Scientist: The target is a phage tail assembly protein from Sphingomonadaceae, possibly a single domain: MTDATVTLDEPIVRGEQKISTLGLRRPKSGELRGLSMIDLVQLKVDAVHELLPRITVPPLIMAEVHDLSPADMFKLSTEIAGFFLPKESAASPNA

The starting antibody Fv is: VH: EVQLQESGPSLVKPSQTLSLTCSVTGDSISFYEWSWIRKFPGNKLEYMGYIYSDGSTYYHPSLKSRISITRDTSKNQYYLQLNSVTTEDTATYYCARNIDMYWGQGTSVTVSS VL: DIVLTQSPATLSVTPGDSVSLSCRASQSVSSSLHWYQQKSHESPRLLIKYASRSASGIPSRFSGSGSGTDFTLSINSVETEDFGMYFCQQAFYENLTFGGGTKLEIK

Structure prediction before any mutation:
């Protein structure tokens, strides 16, 4: 179900639970509607904020996305930008 | 085109369980977030809850004791169960994909003896 | 919980008028506020997402503005097909909530 995994420097706290690792799922083009693909490739914070709730596992809420540390935001943003790279090794995609 | 269609009974007796099905075509319910929303007489809308792409759920606190949202990804369907209904649960029930909001047509449910 | 207060509750106008509908949140929802239209006997339709971005296929006479706690939906030159209910909805917090709605009706 996930195409990338990110370990957070600052875990997200939900009550008594901590989320230290986020999965990222490669979005389908329909999930990008209303977003600028250029903005996502350029790591624009507003675009990444809007996309993260749609593709994170477990799904993040917007309040949590806004509280991400700069380092964690950067990790997530670069993984997202990587989803736009052409498939050079199509023979072994994620299952 | 993504399409959502609600199905289920239009009349339910008080104290019974309301069970609704949302059938989705045009995309997989394994992606996005999928919700149940109802509209009461008087045009008030309520998010009842939603199911995330990983299968986890969120329920409105006022409904948490009696609501269940589940899915069957092989049938591309998700479901609402609302236990112990009263006449106050009379509403039009919608299934919807969150945020970019494809809505079903809605199904009118009356809770009456 | 985030309360969304819409005003006015009812807005009576003549086709051709320009109108503004208000949605006020009890605490900041940043720009995570959406606007819906619901005409009689129809499903709600998304008009504006994230405060100011038009949804696909929405006429340009609809526009949104605001952030934080104060949001406005503007309809420039109301057409007869625009009469119906308008709802705001916040998606910043997990407990998603709708405003009480504004009814746009013919004067």
């Amino acid at each position: 179900m996930t195409d990338a995994t990110v370990t957070l420097d600052e875990p997200i706290v939900r009550g008594e639970q901590k989320i230290s690792t986020l999965g990222l799922r490669r979005p389908k083009s329909g999930e990008l509607r209303g977003l600028s693909m250029i903005d996502l490739v350029q790591l624009k914070v507003d675009a990444v904020h809007e996309l993260l709730p749609r593709i994170t596992v477990p799904p993040l809420i917007m309040a949590e996305v806004h509280d991400l540390s700069p380092a964690d935001m950067f990790k997530l943003s670069t993984e997202i930008a990587g989803f736009f790279l052409p498939k050079e090794s199509a023979a072994s995609p994620n299952a | 085109e993504v399409q959502l269609q609600e199905s289920g009974p239009s009349l339910v007796k008080p104290s019974q369980t309301l069970s609704l099905t949302c059938s989705v075509t045009g995309d997989s319910i394994s992606f996005y977030e999928w919700s149940w929303i109802r509209k009461f007489p008087g045009n008030k809308l309520e998010y009842m809850g939603y199911i995330y792409s990983d299968g986890s759920t969120y329920y409105h606190p006022s409904l948490k004791s009696r609501i269940s949202i589940t899915r069957d990804t092989s049938k591309n369907q998700y479901y609402l169960q609302l236990n112990s209904v009263t006449t106050e649960d009379t509403a039009t029930y919608y299934c919807a994909r969150n945020i970019d909001m494809y809505w079903g047509q809605g199904t009118s449910v009356t809770v009456s003896s | 919980d985030i309360v969304l207060t819409q005003s006015p509750a009812t807005l009576s106008v003549t086709p051709g008028d320009s109108v503004s509908l208000s949605c006020r949140a009890s605490q900041s929802v940043s720009s995570s506020l959406h606007w819906y239209q619901q005409k009689s006997h129809e499903s709600p339709r998304l008009l504006i997402k994230y405060a100011s971005r038009s949804a696909s296929g929405i006429p340009s006479r609809f526009s949104g503005s605001g952030s934080g706690t104060d949001f406005t939906l503007s309809i420039n030159s109301v057409e007869t097909e625009d009469f119906g209910m308008y709802f705001c909805q916040q998606a910043f917090y997990e407990n998603l909530t709708f405003g009480g709605g504004t009814k746009l009706e013919i004067k």

How does it sit?

Colleague: H: and L: mark its heavy and light chains, each numbered sequentially, and unprefixed residues are the target's. The heavy loops meet R25, K28, E31, R33 and P59. The light chain reaches R33, G34, E50 and the mostly helical stretch from I61 to H66. All structures and binding effects here are model predictions, and experiments might disagree.

Scientist: In CDR-L2, L:R53 forms a salt bridge with E50 and hydrogen-bonds to G34's backbone. Does the L:R53→Y mutant bind more tightly?

Colleague: No, less tightly, by prediction. Its position on the target becomes uncertain, probably because tyrosine cannot balance E50's charge. The starting design remains our template, the best so far.

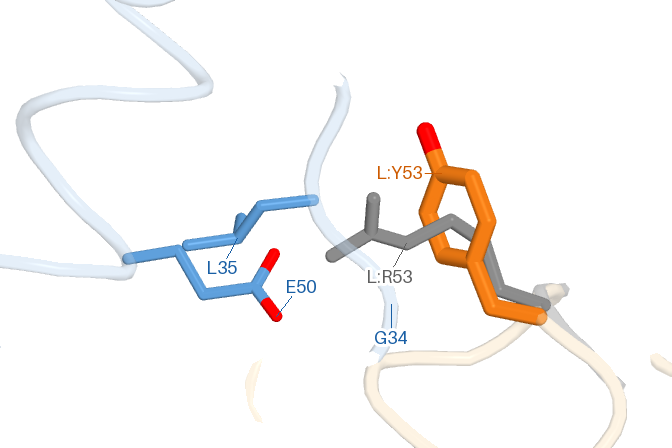
L:R53→Y overlaid on the template's pose near G34 and E50, with the old side chain gray, the new orange and target residues blue. Throughout, dashed lines are the polar contacts of just the one model drawn; the discussion ignores those that don't recur across predictions.

Scientist: H:I99 in CDR-H3 has no stable contact, and L:E94 in CDR-L3 rests on I61. What's the verdict on H:I99→Y + L:E94→R?

Colleague: Favorable: stronger predicted binding, making this the template. H:Y99 packs against R54. L:R94 keeps I61 and hydrogen-bonds to P59's backbone, despite R14's like charge nearby. H:Y32 also gains a backbone hydrogen bond to E31. The longer reach of either new side chain may help.

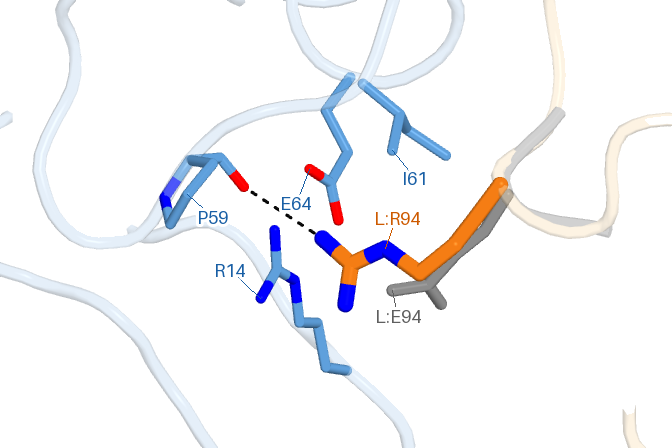
L:E94→R with R14, P59 and I61.

Scientist: H:Y32 in CDR-H1 lies against G30 and E31, and H:D100 pairs with R33. Is H:Y32→L + H:D100→S likely to strengthen binding?

Colleague: No, it probably weakens it. No dependable pose emerges. Removing an acid beside R33 is a plausible cause, though the leucine could contribute.

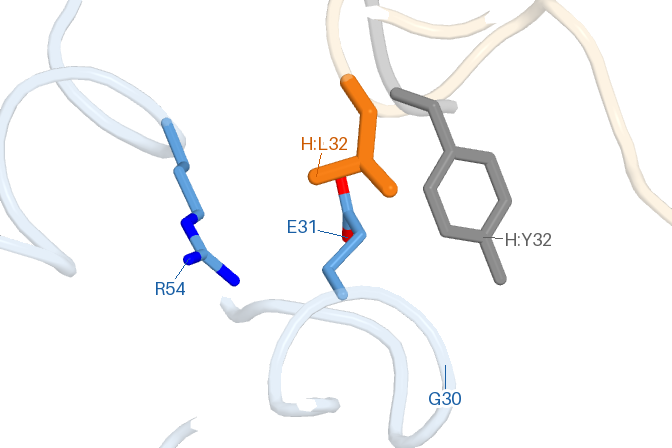
H:Y32→L overlaid on the template's pose near G30 and E31.

Scientist: H:S53 in CDR-H2 hydrogen-bonds to R25, L:R53 holds E50 and G34, and L:A91 grazes M62. How would you classify H:S53→I + L:R53→Y + L:A91→Q?

Colleague: Strongly detrimental to predicted affinity, with no reliable placement. L:R53→Y already hurts alone. Losing the serine's hydroxyl or crowding M62 may add to that.

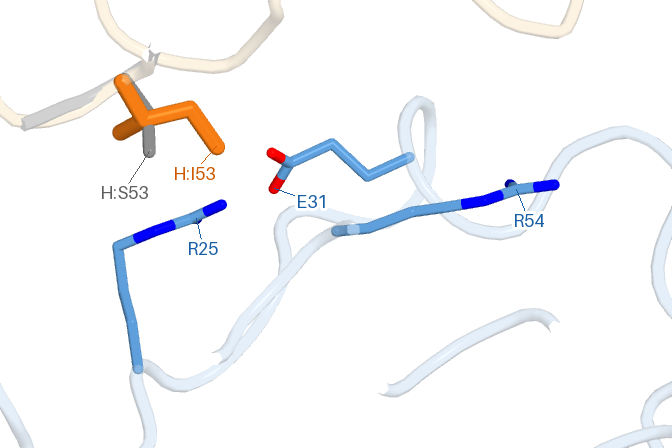
H:S53→I overlaid on the template's pose near R25 and E31.

Scientist: H:Y52 rests on P59. L:F92 packs against M62, A63 and H66 and shares a backbone hydrogen bond with A63. Does H:Y52→K + L:F92→W damage the interface?

Colleague: Yes, binding likely suffers badly, and the pose is unresolved. Lysine gives up a ring that suits proline, and tryptophan may be too bulky against the helix.

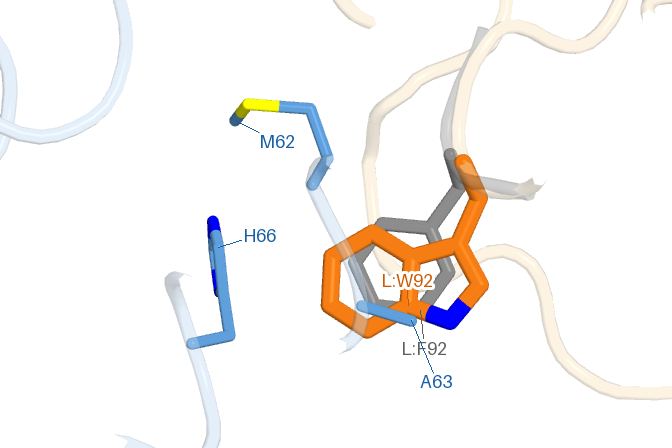
L:F92→W with M62, A63 and H66.

Scientist: H:Y32 contacts G30 and E31, while L:Y50 leans on E50. Does H:Y32→R + L:Y50→H bind more tightly than the template?

Colleague: No, far less tightly in the prediction, with no settled orientation. Arginine adds positive charge near a patch bearing K28 and R33, and histidine offers E50 less surface. Either could matter.

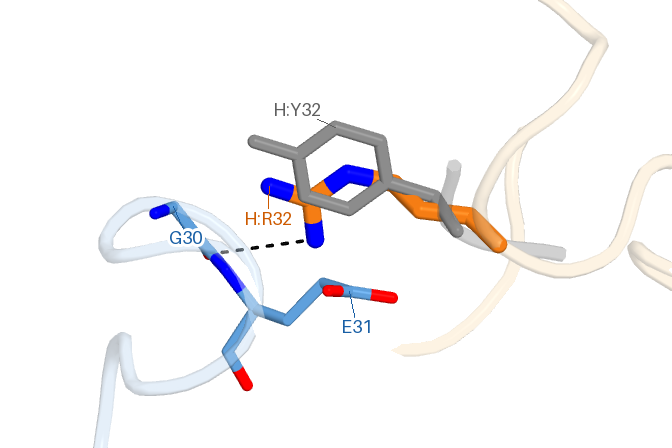
H:Y32→R with G30 and E31.

Scientist: What about H:Y52→F + H:Y99→N + L:R53→G? The old residues contact P59, R54, and E50 with G34, respectively.

Colleague: Unfavorable: much weaker predicted binding and no trustworthy pose. The ring against R54 and the charge facing E50 both disappear, so we can't single out the hydroxyl lost from H:Y52.

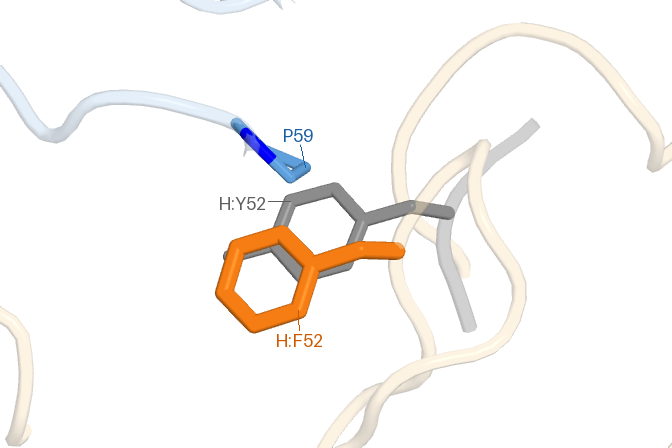
H:Y52→F with P59.

Scientist: Is H:Y32→N + L:R94→L likely to help? The tyrosine contacts G30 and E31, and the arginine touches I61 and P59, close to R14.

Colleague: No, it probably weakens binding. H:N32 only brushes E31. L:L94 keeps I61 but loses the hydrogen bond to P59. Relieving the repulsion with R14 apparently doesn't repay these losses.

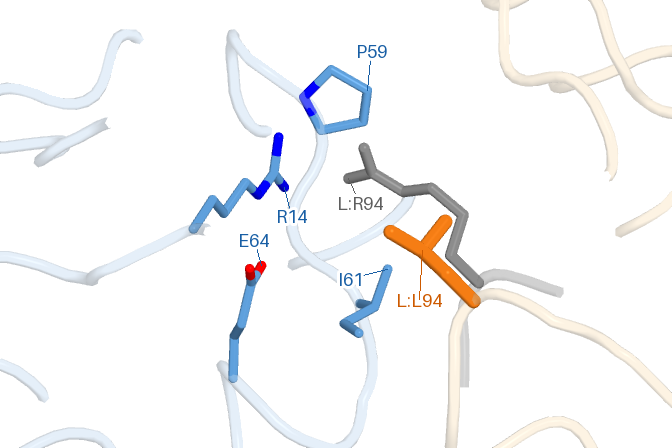
L:R94→L with R14, P59 and I61.

Scientist: H:Y99 packs against R54. Is H:Y99→F enhancing, neutral or detrimental?

Colleague: Neutral, as modelled, so the template keeps tyrosine. Phenylalanine still covers R54, suggesting that the ring matters more than the hydroxyl.

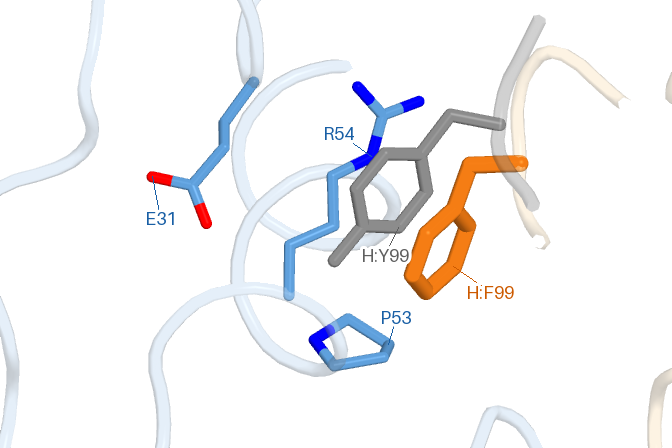
H:Y99→F with E31 and R54.

Scientist: H:F31 touches K28 and E31, L:F92 covers M62, A63 and H66, and L:R94 meets P59 and I61. Does H:F31→L + L:F92→Y + L:R94→Y harm binding?

Colleague: Yes, it likely suffers greatly. Without a credible pose the cause is unclear, though both light-chain edits could disturb neighboring contacts from P59 to H66.

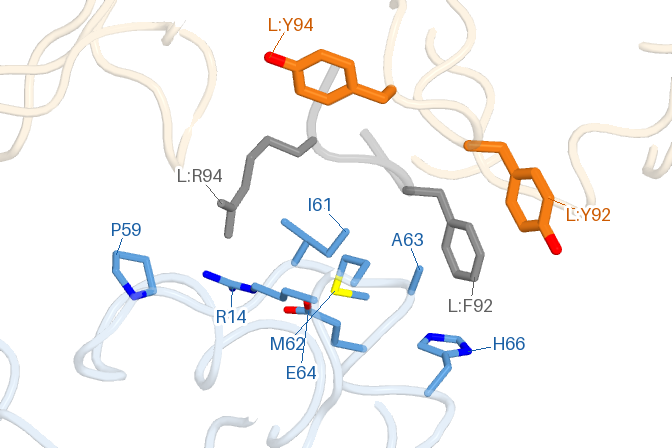
L:F92→Y and L:R94→Y overlaid on the template's pose near P59, I61, M62, A63 and H66.

Scientist: H:Y32 lies on G30 and E31, H:Y52 on P59, and L:Y93 on A63. Does H:Y32→Q + H:Y52→W + L:Y93→I tighten binding?

Colleague: No, it is expected to be much looser, and its placement is doubtful. Three packing surfaces change shape together, so none can be blamed individually.

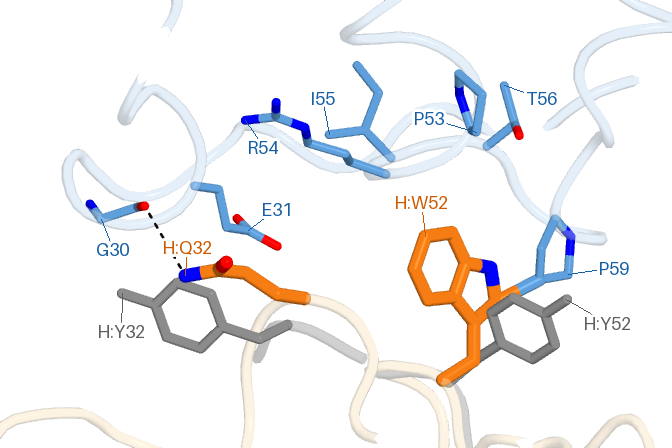
H:Y32→Q and H:Y52→W with G30, E31 and P59.

Scientist: What's the verdict on L:Y93→W, again replacing the tyrosine against A63?

Colleague: Favorable: stronger computed binding, and it becomes the template. L:W93 still packs on A63, and elsewhere H:S53 gains packing against R25. The broader ring may cover the small alanine better, although the contacts don't establish why.

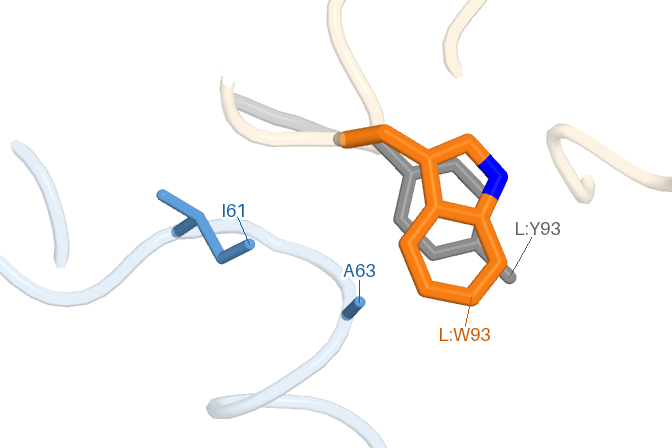
L:Y93→W with I61 and A63.

Scientist: H:Y99 now touches E31 as well as R54, and L:R53 pairs with E50. Is H:Y99→F + L:R53→G likely to strengthen binding?

Colleague: No, it probably weakens it. H:F99 retains only R54, L:G53 makes no lasting contact, and H:S53 loses its packing on R25. Since H:Y99→F is neutral on the earlier template, the missing salt bridge is the likelier cause.

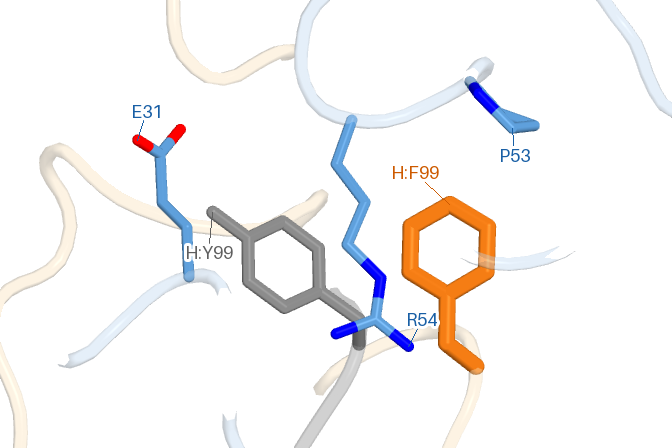
H:Y99→F with E31, P53 and R54.

Scientist: H:F31 contacts K28 and E31, H:Y32 contacts G30 and E31, and H:D100 pairs with R33. How would you classify H:F31→E + H:Y32→D + H:D100→E?

Colleague: Enhancing, by prediction, so this is the new template. H:E31 packs on K28 and hydrogen-bonds to S29 and the backbones of G30 and E31. H:D32 and H:D27 form salt bridges with R33, while H:E100 packs against R33 and G34. H:S53 trades its R25 packing for a hydrogen bond to E31. Acids plausibly suit this basic patch, even with H:R97 now near R33, but no single edit can take the credit.

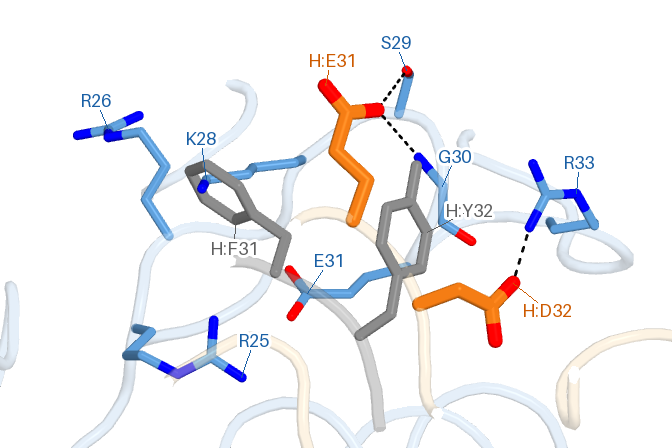
H:F31→E and H:Y32→D with K28, S29, G30, E31 and R33.

Scientist: L:Y50 rests against E50. Does L:Y50→W damage the interface?

Colleague: No, binding likely holds about level, so the template stands. Tryptophan keeps the packing, hydrogen-bonds to E50 and reaches M62. Those extra contacts don't explain the unchanged outcome.

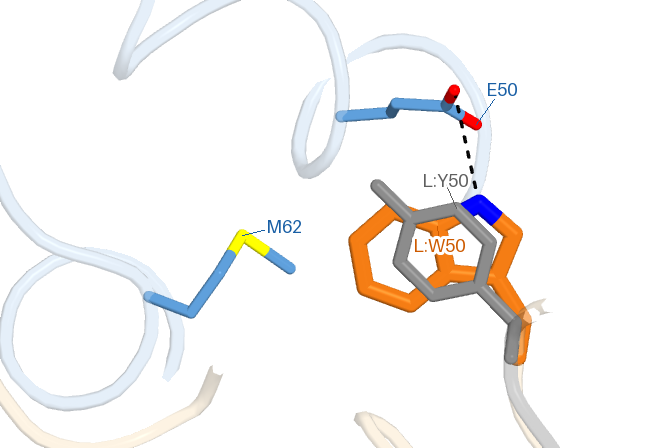
L:Y50→W with E50 and M62.

Scientist: Which design comes out best overall?

Colleague: The one carrying H:F31→E + H:Y32→D + H:I99→Y + H:D100→E + L:Y93→W + L:E94→R. It has a confidently modelled interface and far stronger predicted binding than the start.

Its sequence is: VH: EVQLQESGPSLVKPSQTLSLTCSVTGDSISEDEWSWIRKFPGNKLEYMGYIYSDGSTYYHPSLKSRISITRDTSKNQYYLQLNSVTTEDTATYYCARNYEMYWGQGTSVTVSS VL: DIVLTQSPATLSVTPGDSVSLSCRASQSVSSSLHWYQQKSHESPRLLIKYASRSASGIPSRFSGSGSGTDFTLSINSVETEDFGMYFCQQAFWRNLTFGGGTKLEIK

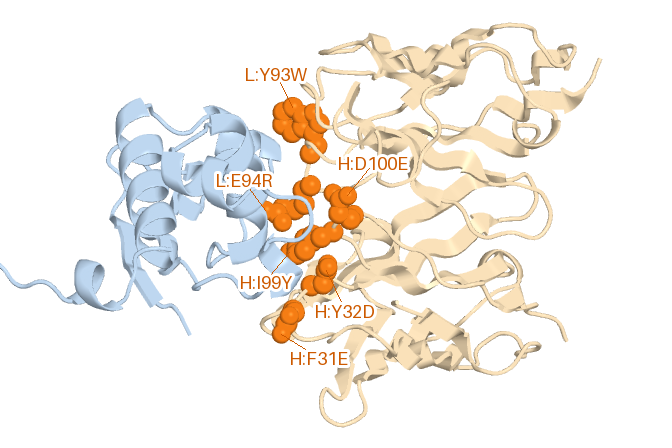
The final complex, with the target pale blue, the binder pale orange and side chains differing from the start as orange spheres.

Scientist: So what does this target want from a binder?

Colleague: The predictions favor acids at H:27, H:31, H:32 and H:100 around the K28 to G34 stretch, especially R33, and arginine at L:53 facing E50. They favor an aromatic ring at H:99 against R54, tryptophan at L:93 against A63, and tyrosine or tryptophan at L:50. The best design also keeps H:Y52 on P59, H:S53 bonded to R25 and E31, L:F92 against the M62 to H66 helix, and L:R94 on I61. Replacing these looks risky, though that evidence comes only from combined edits. The predictions argue against removing the charge opposite E50, stripping acids from around R33, or assuming that more contacts mean tighter predicted binding.